# Designing a minibinder against a DUF2794 domain-containing protein

The target is a DUF2794 domain-containing protein, or possibly one domain of it.

Target sequence: MSIQDLSGAFNASQPQNAGKPGPVFFERKELELILRLYGQHVASGDWRDYAIDQLADAVAFNIFRRSNEAPLYRIEKRPSLARKQGAFAVFNQAGMILKRGRELGPVLAVLDKRRFDVL

Starting binder sequence: DELKLLFIAQKFKPEFSKFGGGVSINIRGSKITFRFTDKDGKNIFSIFIKIKNGKVPVLRVEARFKEKKDEIFKIAKKMAEKLEKELQ

Co-folded model of the target and the binder:
Amino acid sequence: MSIQDLSGAFNASQPQNAGKPGPVFFERKELELILRLYGQHVASGDWRDYAIDQLADAVAFNIFRRSNEAPLYRIEKRPSLARKQGAFAVFNQAGMILKRGRELGPVLAVLDKRRFDVL
Amino acid sequence: DELKLLFIAQKFKPEFSKFGGGVSINIRGSKITFRFTDKDGKNIFSIFIKIKNGKVPVLRVEARFKEKKDEIFKIAKKMAEKLEKELQ
């Protein structure tokens, strides 16, 4: 992608009603669940950083052990799958799905620190 | 307040989504970092914002291509103004 492409995109406006779905965001309650989970693991030193990525039809919360590495985990909301196996998923660093489901809480449970504290 | 900032900040992604790549947001306390990447995941530019008392006293831009830095700063400044409005 060239700088000229970026400049054009900076100035362009998309039609509001072009039939495409709008951007995907985490709802406030969804972010609250994610940040609560994240805080548990930060307190233990397991997780060091995060970033939220917006994709064309999804949004992802990426969790890093080190900022220069691939995300350790990725929490994704993809509404196009809501009527299939569920809009929410957690991926590991290799990109494999650990859990998918319709509700974020149960999906996040795969990363629940309380389940692994005894190790 | 990290929750409030993150919720508000993610709404600024549409202004950057027109570049065809990804927008990444990180919040650490009162600091917000927006990273825009190309389709290959390479960083094109970053916007660094610090919030204090509902204001943005620090706004910094790093750009892969220096000649576009002023354009990106104009967008970042509009974003910071909207953010201050939302925090009022």

Every structure and every change in binding described here is a computational prediction, not a measurement.

## The binder's first helix and first strand

The first candidate combines Leu3Met and Asn26Leu. In the binder's first helix, Leu3 rests against target Arg28, Leu31, Glu32 and Leu35; in its first strand, Asn26 hydrogen-bonds to target Asp49 and the Tyr50 backbone. The modelled interaction is essentially unchanged, so the parent sequence stays. Met3 keeps all its partners except Glu32, while Leu26 only grazes target Tyr50 and Ala51. New packing by binder Phe7 and Ile27 may offset the lost hydrogen bonds.

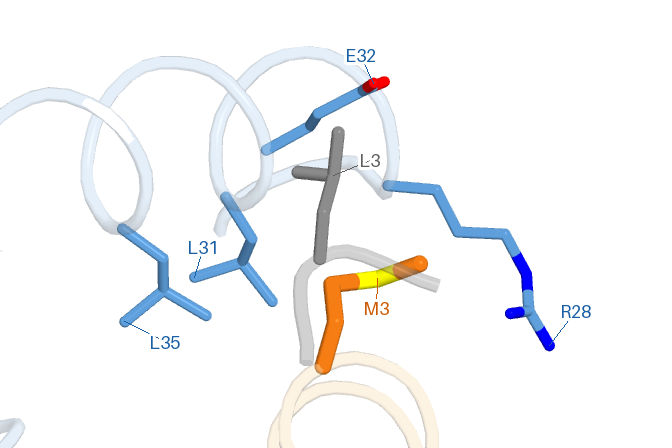
Leu3Met beside target Arg28, Leu31, Glu32 and Leu35, with the old side chain gray, the new one orange and target residues blue. Only one of the repeated predictions is pictured each time, with dashes for its possible hydrogen bonds; the text follows the consensus of the predictions, so the two can differ.

Ser24Asp replaces a serine in the first strand that hydrogen-bonds to target Asp53. The calculation disfavors the mutation, and it is dropped. No reliable pose emerges, but placing one carboxylate beside another probably causes repulsion.

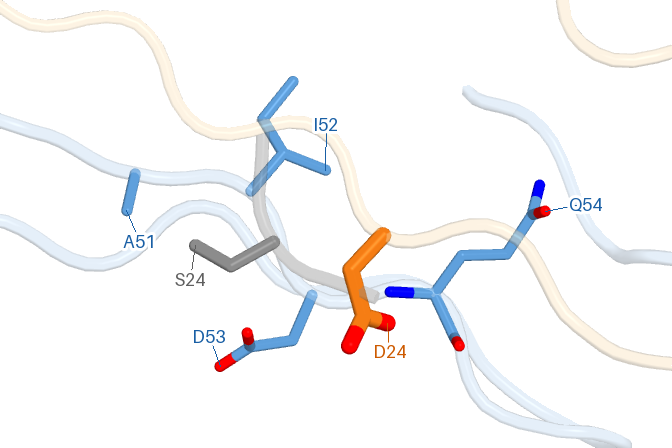
Ser24Asp with target Ala51, Ile52, Asp53 and Gln54.

Next come Leu3Trp and Leu6Ile. Binder Leu3 lies along the target helix, and its neighbor Leu6 contacts target Leu31, Leu35, Tyr50 and Ile52. Predicted binding is about the same, and neither mutation is kept. The pose shifts, with Ile6 retaining all four partners and Trp3 touching only target Arg28 and Glu32. This largely nonpolar patch appears to accept some variation in shape.

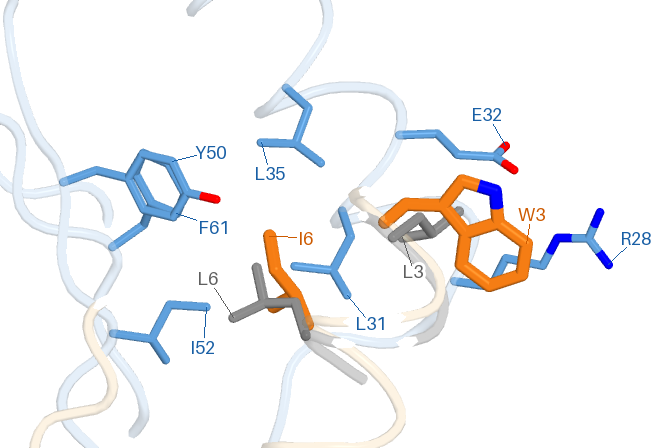
Leu3Trp and Leu6Ile among target Arg28, Leu31, Glu32, Leu35, Tyr50, Ile52 and Phe61.

Arg28His alters the binder's own Arg28, a strand residue that forms a salt bridge with target Asp49. The calculation shows no clear preference, so arginine stays. In a shifted pose, histidine hydrogen-bonds to the same aspartate, suggesting that a polar partner can suffice without a full positive charge.

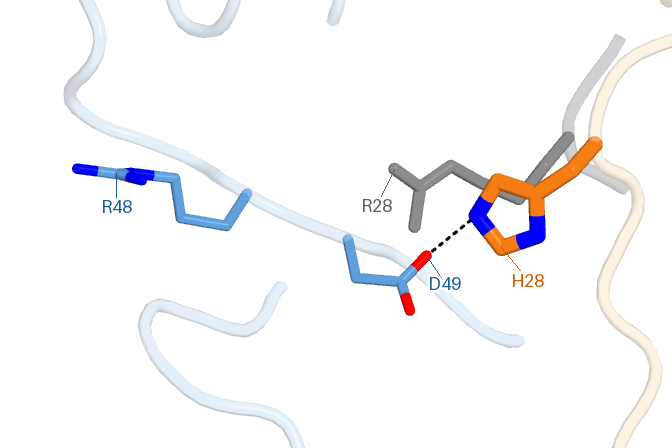
Binder Arg28His near target Arg48 and Asp49.

Asn26Met, tested alone, replaces the binder amide that bonds to target Asp49 and the Tyr50 backbone. This candidate is neither a better nor a poorer predicted binder and is set aside. Methionine gives up both hydrogen bonds and leans on target Ala51, so those bonds seem replaceable.

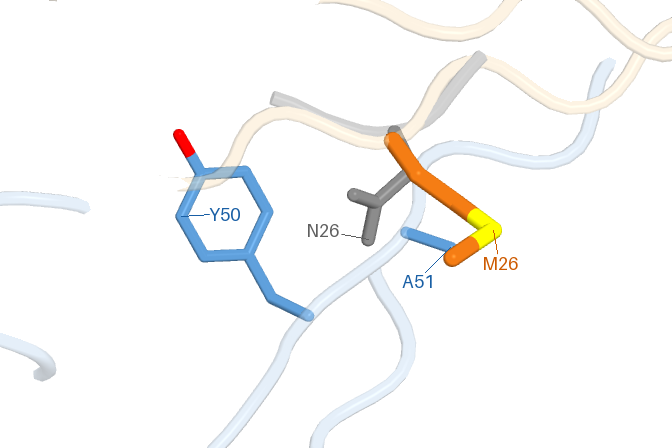
Asn26Met beside target Tyr50 and Ala51, with the old binder superimposed on the new pose.

Ile27Val shortens a strand residue whose backbone hydrogen-bonds to target Tyr50. The modelled interaction gets stronger, and this candidate becomes the parent sequence. Valine keeps the backbone bond, while binder Glu2 loses its own hydrogen bond to Tyr50. Both isoleucine and valine suit a strand, and the contacts do not explain the gain.

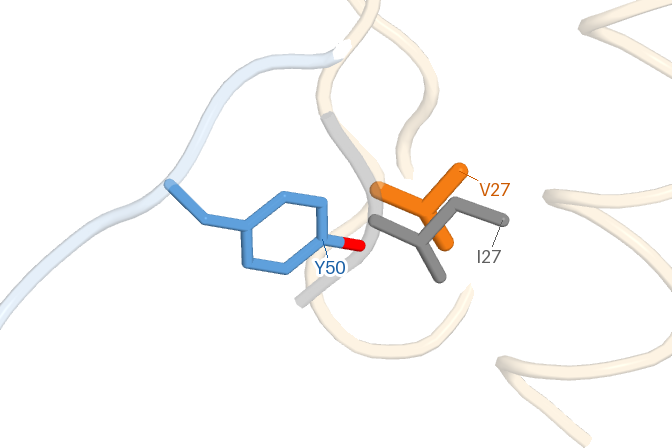
Ile27Val next to target Tyr50.

## The binder's helices and the target's N-terminal region

Binder Gln10, in the first helix, lies against target Phe25 and Phe26 and hydrogen-bonds to the Phe26 backbone. Gln10Met is expected to hurt and is not retained. The calculation finds no dependable pose. Methionine has a similar length but lacks the amide, so the likely cost is an unsatisfied backbone group in the target loop.

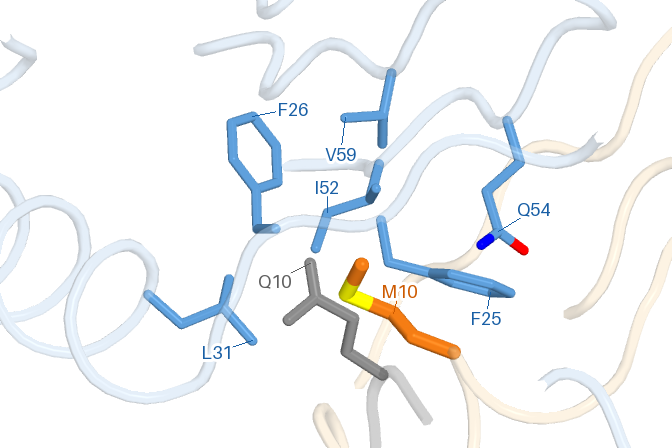
Gln10Met amid target Phe25, Phe26, Leu31, Ile52, Gln54 and Val59.

Lys68Gln lies in the second helix, where the parent's lysine has no persistent target contact. It makes little difference to predicted binding, and lysine remains. Glutamine finds no partner either; the pose shifts, and binder Glu71 loses touch with target Ile3. The charge here appears unimportant.

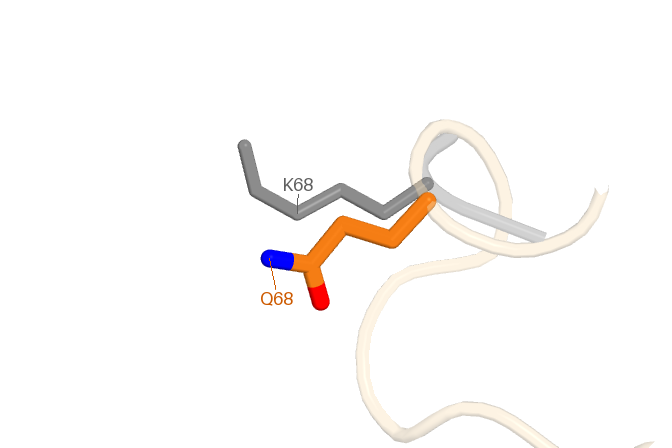
Lys68Gln with the old binder overlaid on the new pose and no target residue near enough to draw.

Phe16Met changes a first-helix residue that also lacks a lasting contact with the target. The modelled interaction holds level, leaving the parent sequence in place. Methionine likewise stays out of the interface, which probably explains the tolerance, although binder Ile72 now reaches target Ile3.

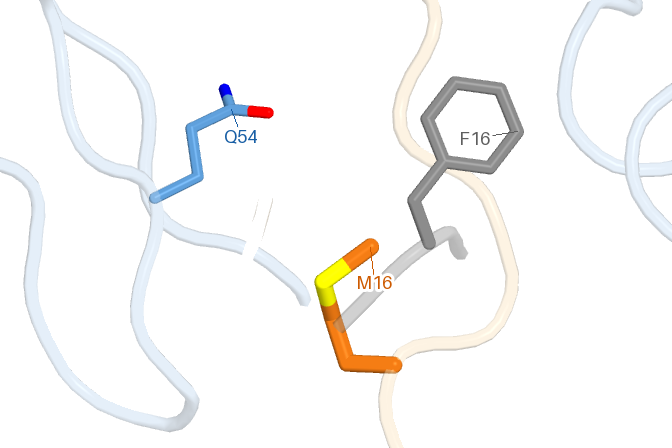
Phe16Met near target Gln54, with the old binder superimposed on the new pose.

Leu3Asp and Glu15Ile are introduced together in the first helix. Leu3 covers target Arg28, Leu31, Glu32 and Leu35, while Glu15 touches target Ala9. The result is a poorer predicted binder, which is discarded. Asp3 gains a salt bridge to target Arg28, but loses contact with both target leucines and sits near the like charge of Glu32. Ile15 contacts target Ala9 and Phe10. Charge on the nonpolar patch is a plausible cause, though the two mutations cannot be separated.

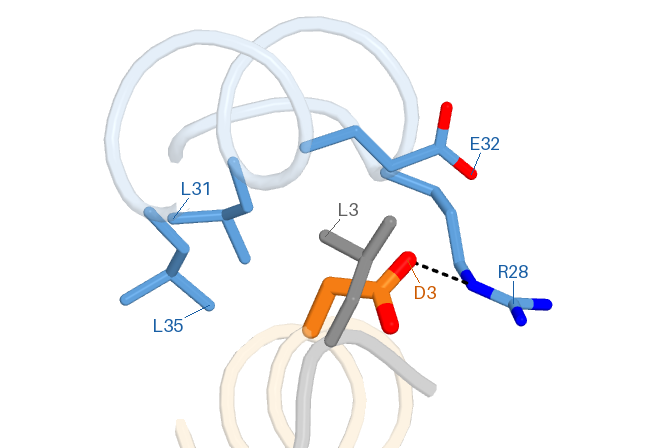
Leu3Asp facing target Arg28, Leu31, Glu32 and Leu35.

Lys68Pro returns to the second-helix lysine that has no regular target partner. The calculation strongly disfavors it, and the parent sequence stands. No trustworthy pose is obtained. Since glutamine is tolerated here, the likely problem is the fold: proline lacks the backbone NH that a helix needs.

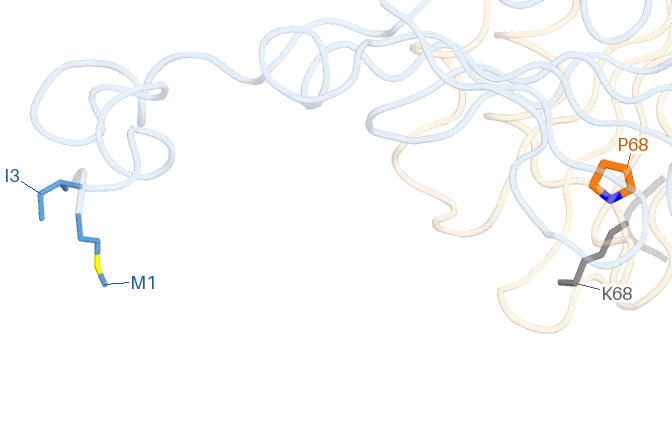
Lys68Pro with target Met1 and Ile3.

Another candidate pairs Phe19Tyr with Lys68Trp. Binder Phe19, in the first helix, only brushes target Met1 and Leu6, and Lys68 holds no steady contact. Predicted binding scarcely moves, so the pair is not adopted. Yet Tyr19 meets target Met1 and Asp5, bonding to the Asp5 backbone, and Trp68 lies against target Met1, Ile3 and Leu6. The target's N-terminal region may be too mobile for these added contacts to pay off.

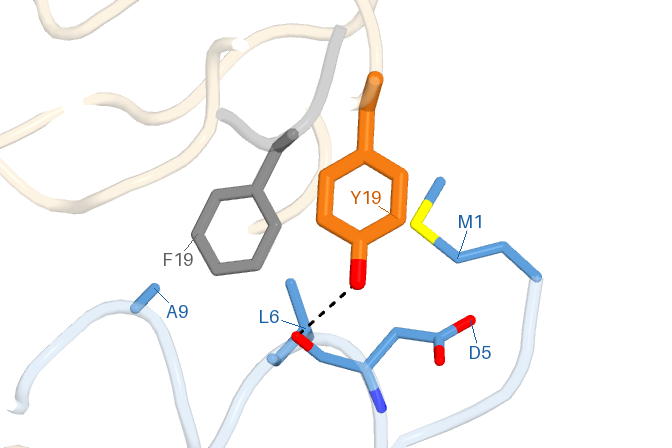
Phe19Tyr beside target Met1, Asp5, Leu6 and Ala9.

## Where the binder's helix and sheet meet the target strand

Lys13Leu replaces a first-helix lysine that rests on target Gln54. The modelled interaction becomes much stronger, and the mutation joins Ile27Val in the parent sequence. Leucine contacts target Ile52 as well as Gln54, and binder Ile25 also settles against Ile52, although binder Ser24 loses its hydrogen bond to Asp53. A nonpolar side chain probably covers the target's isoleucine better than a flexible, charged one.

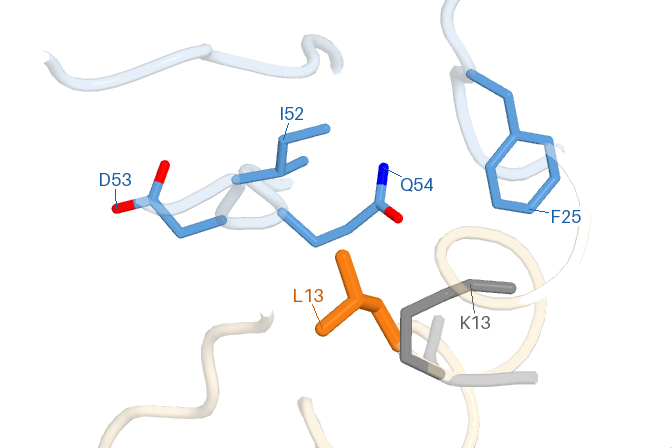
Lys13Leu with target Phe25, Ile52, Asp53 and Gln54.

Phe36Ile falls in the second strand, at a position with no consistent target contact. It is expected neither to help nor to hurt and is left out. Isoleucine also makes no steady contact, so the site seems to matter little directly, though binder Val23 gains a backbone hydrogen bond with target Gln54.

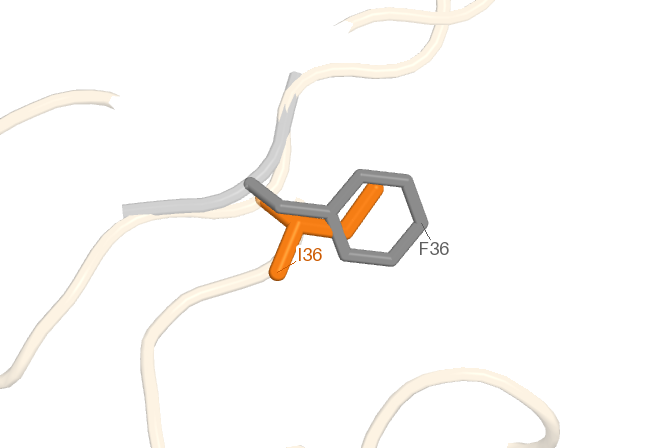
Phe36Ile with the old binder overlaid on the new pose and no target residue close enough to show.

Gln10Val replaces the binder glutamine that touches target Phe25 and bonds to the Phe26 backbone. This candidate is a far poorer predicted binder, and glutamine stays. No convincing pose is found. Like methionine, valine cannot make the side-chain hydrogen bond; it is also short and less suited to a helix, which may explain the larger penalty.

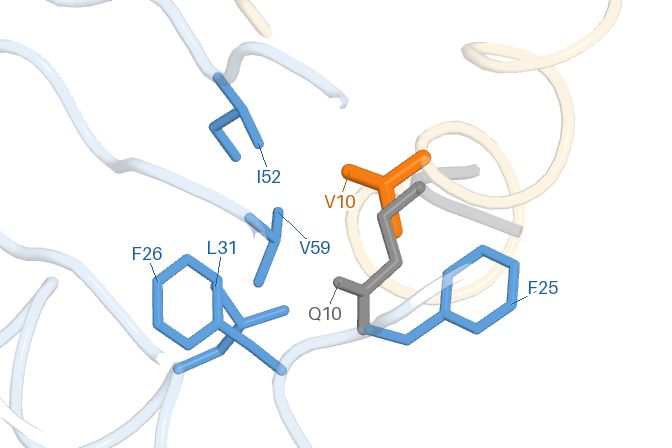
Gln10Val among target Phe25, Phe26, Leu31, Ile52 and Val59.

Ile25Ala and Phe36Ser shrink two residues in the binder's sheet. Ile25 both packs against target Ile52 and shares a backbone hydrogen bond with it, while Phe36 has no lasting target partner. The calculation favors the pair, and both are kept. Ala25 preserves the backbone bond but loses the packing, and Ser36 makes no steady contact. The pose shifts, and binder Glu2 regains its hydrogen bond to target Tyr50. Reduced bulk may let the binder settle differently, but neither mutation can be credited alone.

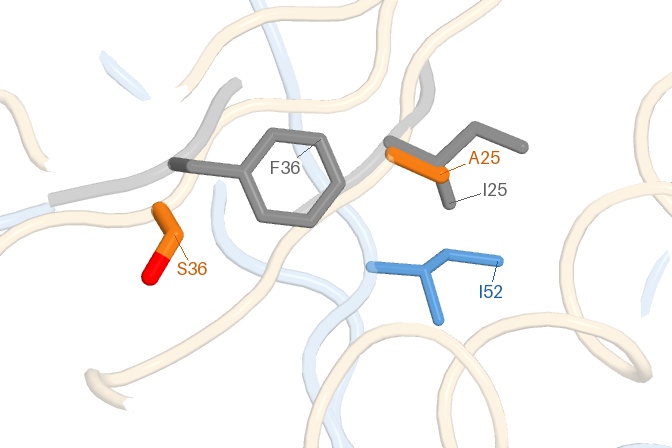
Ile25Ala and Phe36Ser with target Ile52.

## The resulting interface

The best design carries Lys13Leu, Ile25Ala, Ile27Val and Phe36Ser. It is a far better predicted binder than the starting design, and its interface is modelled with confidence.

Final binder sequence: DELKLLFIAQKFLPEFSKFGGGVSANVRGSKITFRSTDKDGKNIFSIFIKIKNGKVPVLRVEARFKEKKDEIFKIAKKMAEKLEKELQ

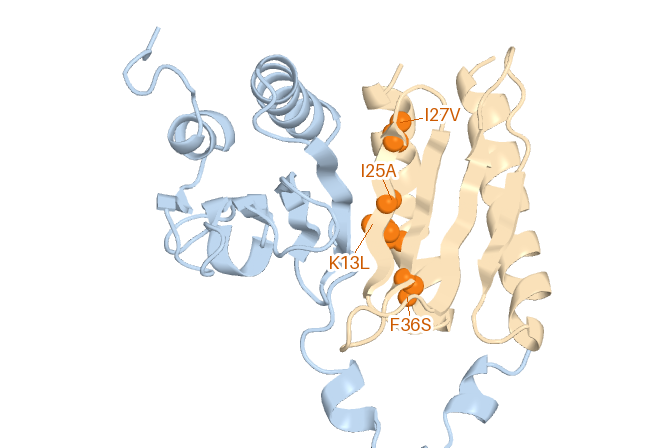
The final complex, with the target pale blue, the binder pale orange and side chains that differ from the start shown as orange spheres.

The predictions favor a binder that presents a helix and a strand together. On the helix, nonpolar residues at positions 3, 6 and 7 cover the patch around target Leu31 and Leu35. Glutamine at 10 bonds to the target's Phe26 backbone, and leucine at 13, the source of the largest predicted gain, covers target Ile52 and Gln54.

On the strand, positions 25 and 27 make backbone hydrogen bonds to target Ile52 and Tyr50. Modest side chains suit them: valine at 27, and alanine at 25 when accompanied by serine at 36. Binder position 28 can meet target Asp49 with arginine or histidine, while position 26 also accepts nonpolar residues.

The calculations argue against aspartate at binder position 24, nonpolar replacements for Gln10, proline at 68 in the second helix and, less certainly, negative charge at position 3. Extra contacts with the target's N-terminal region bring no clear predicted benefit.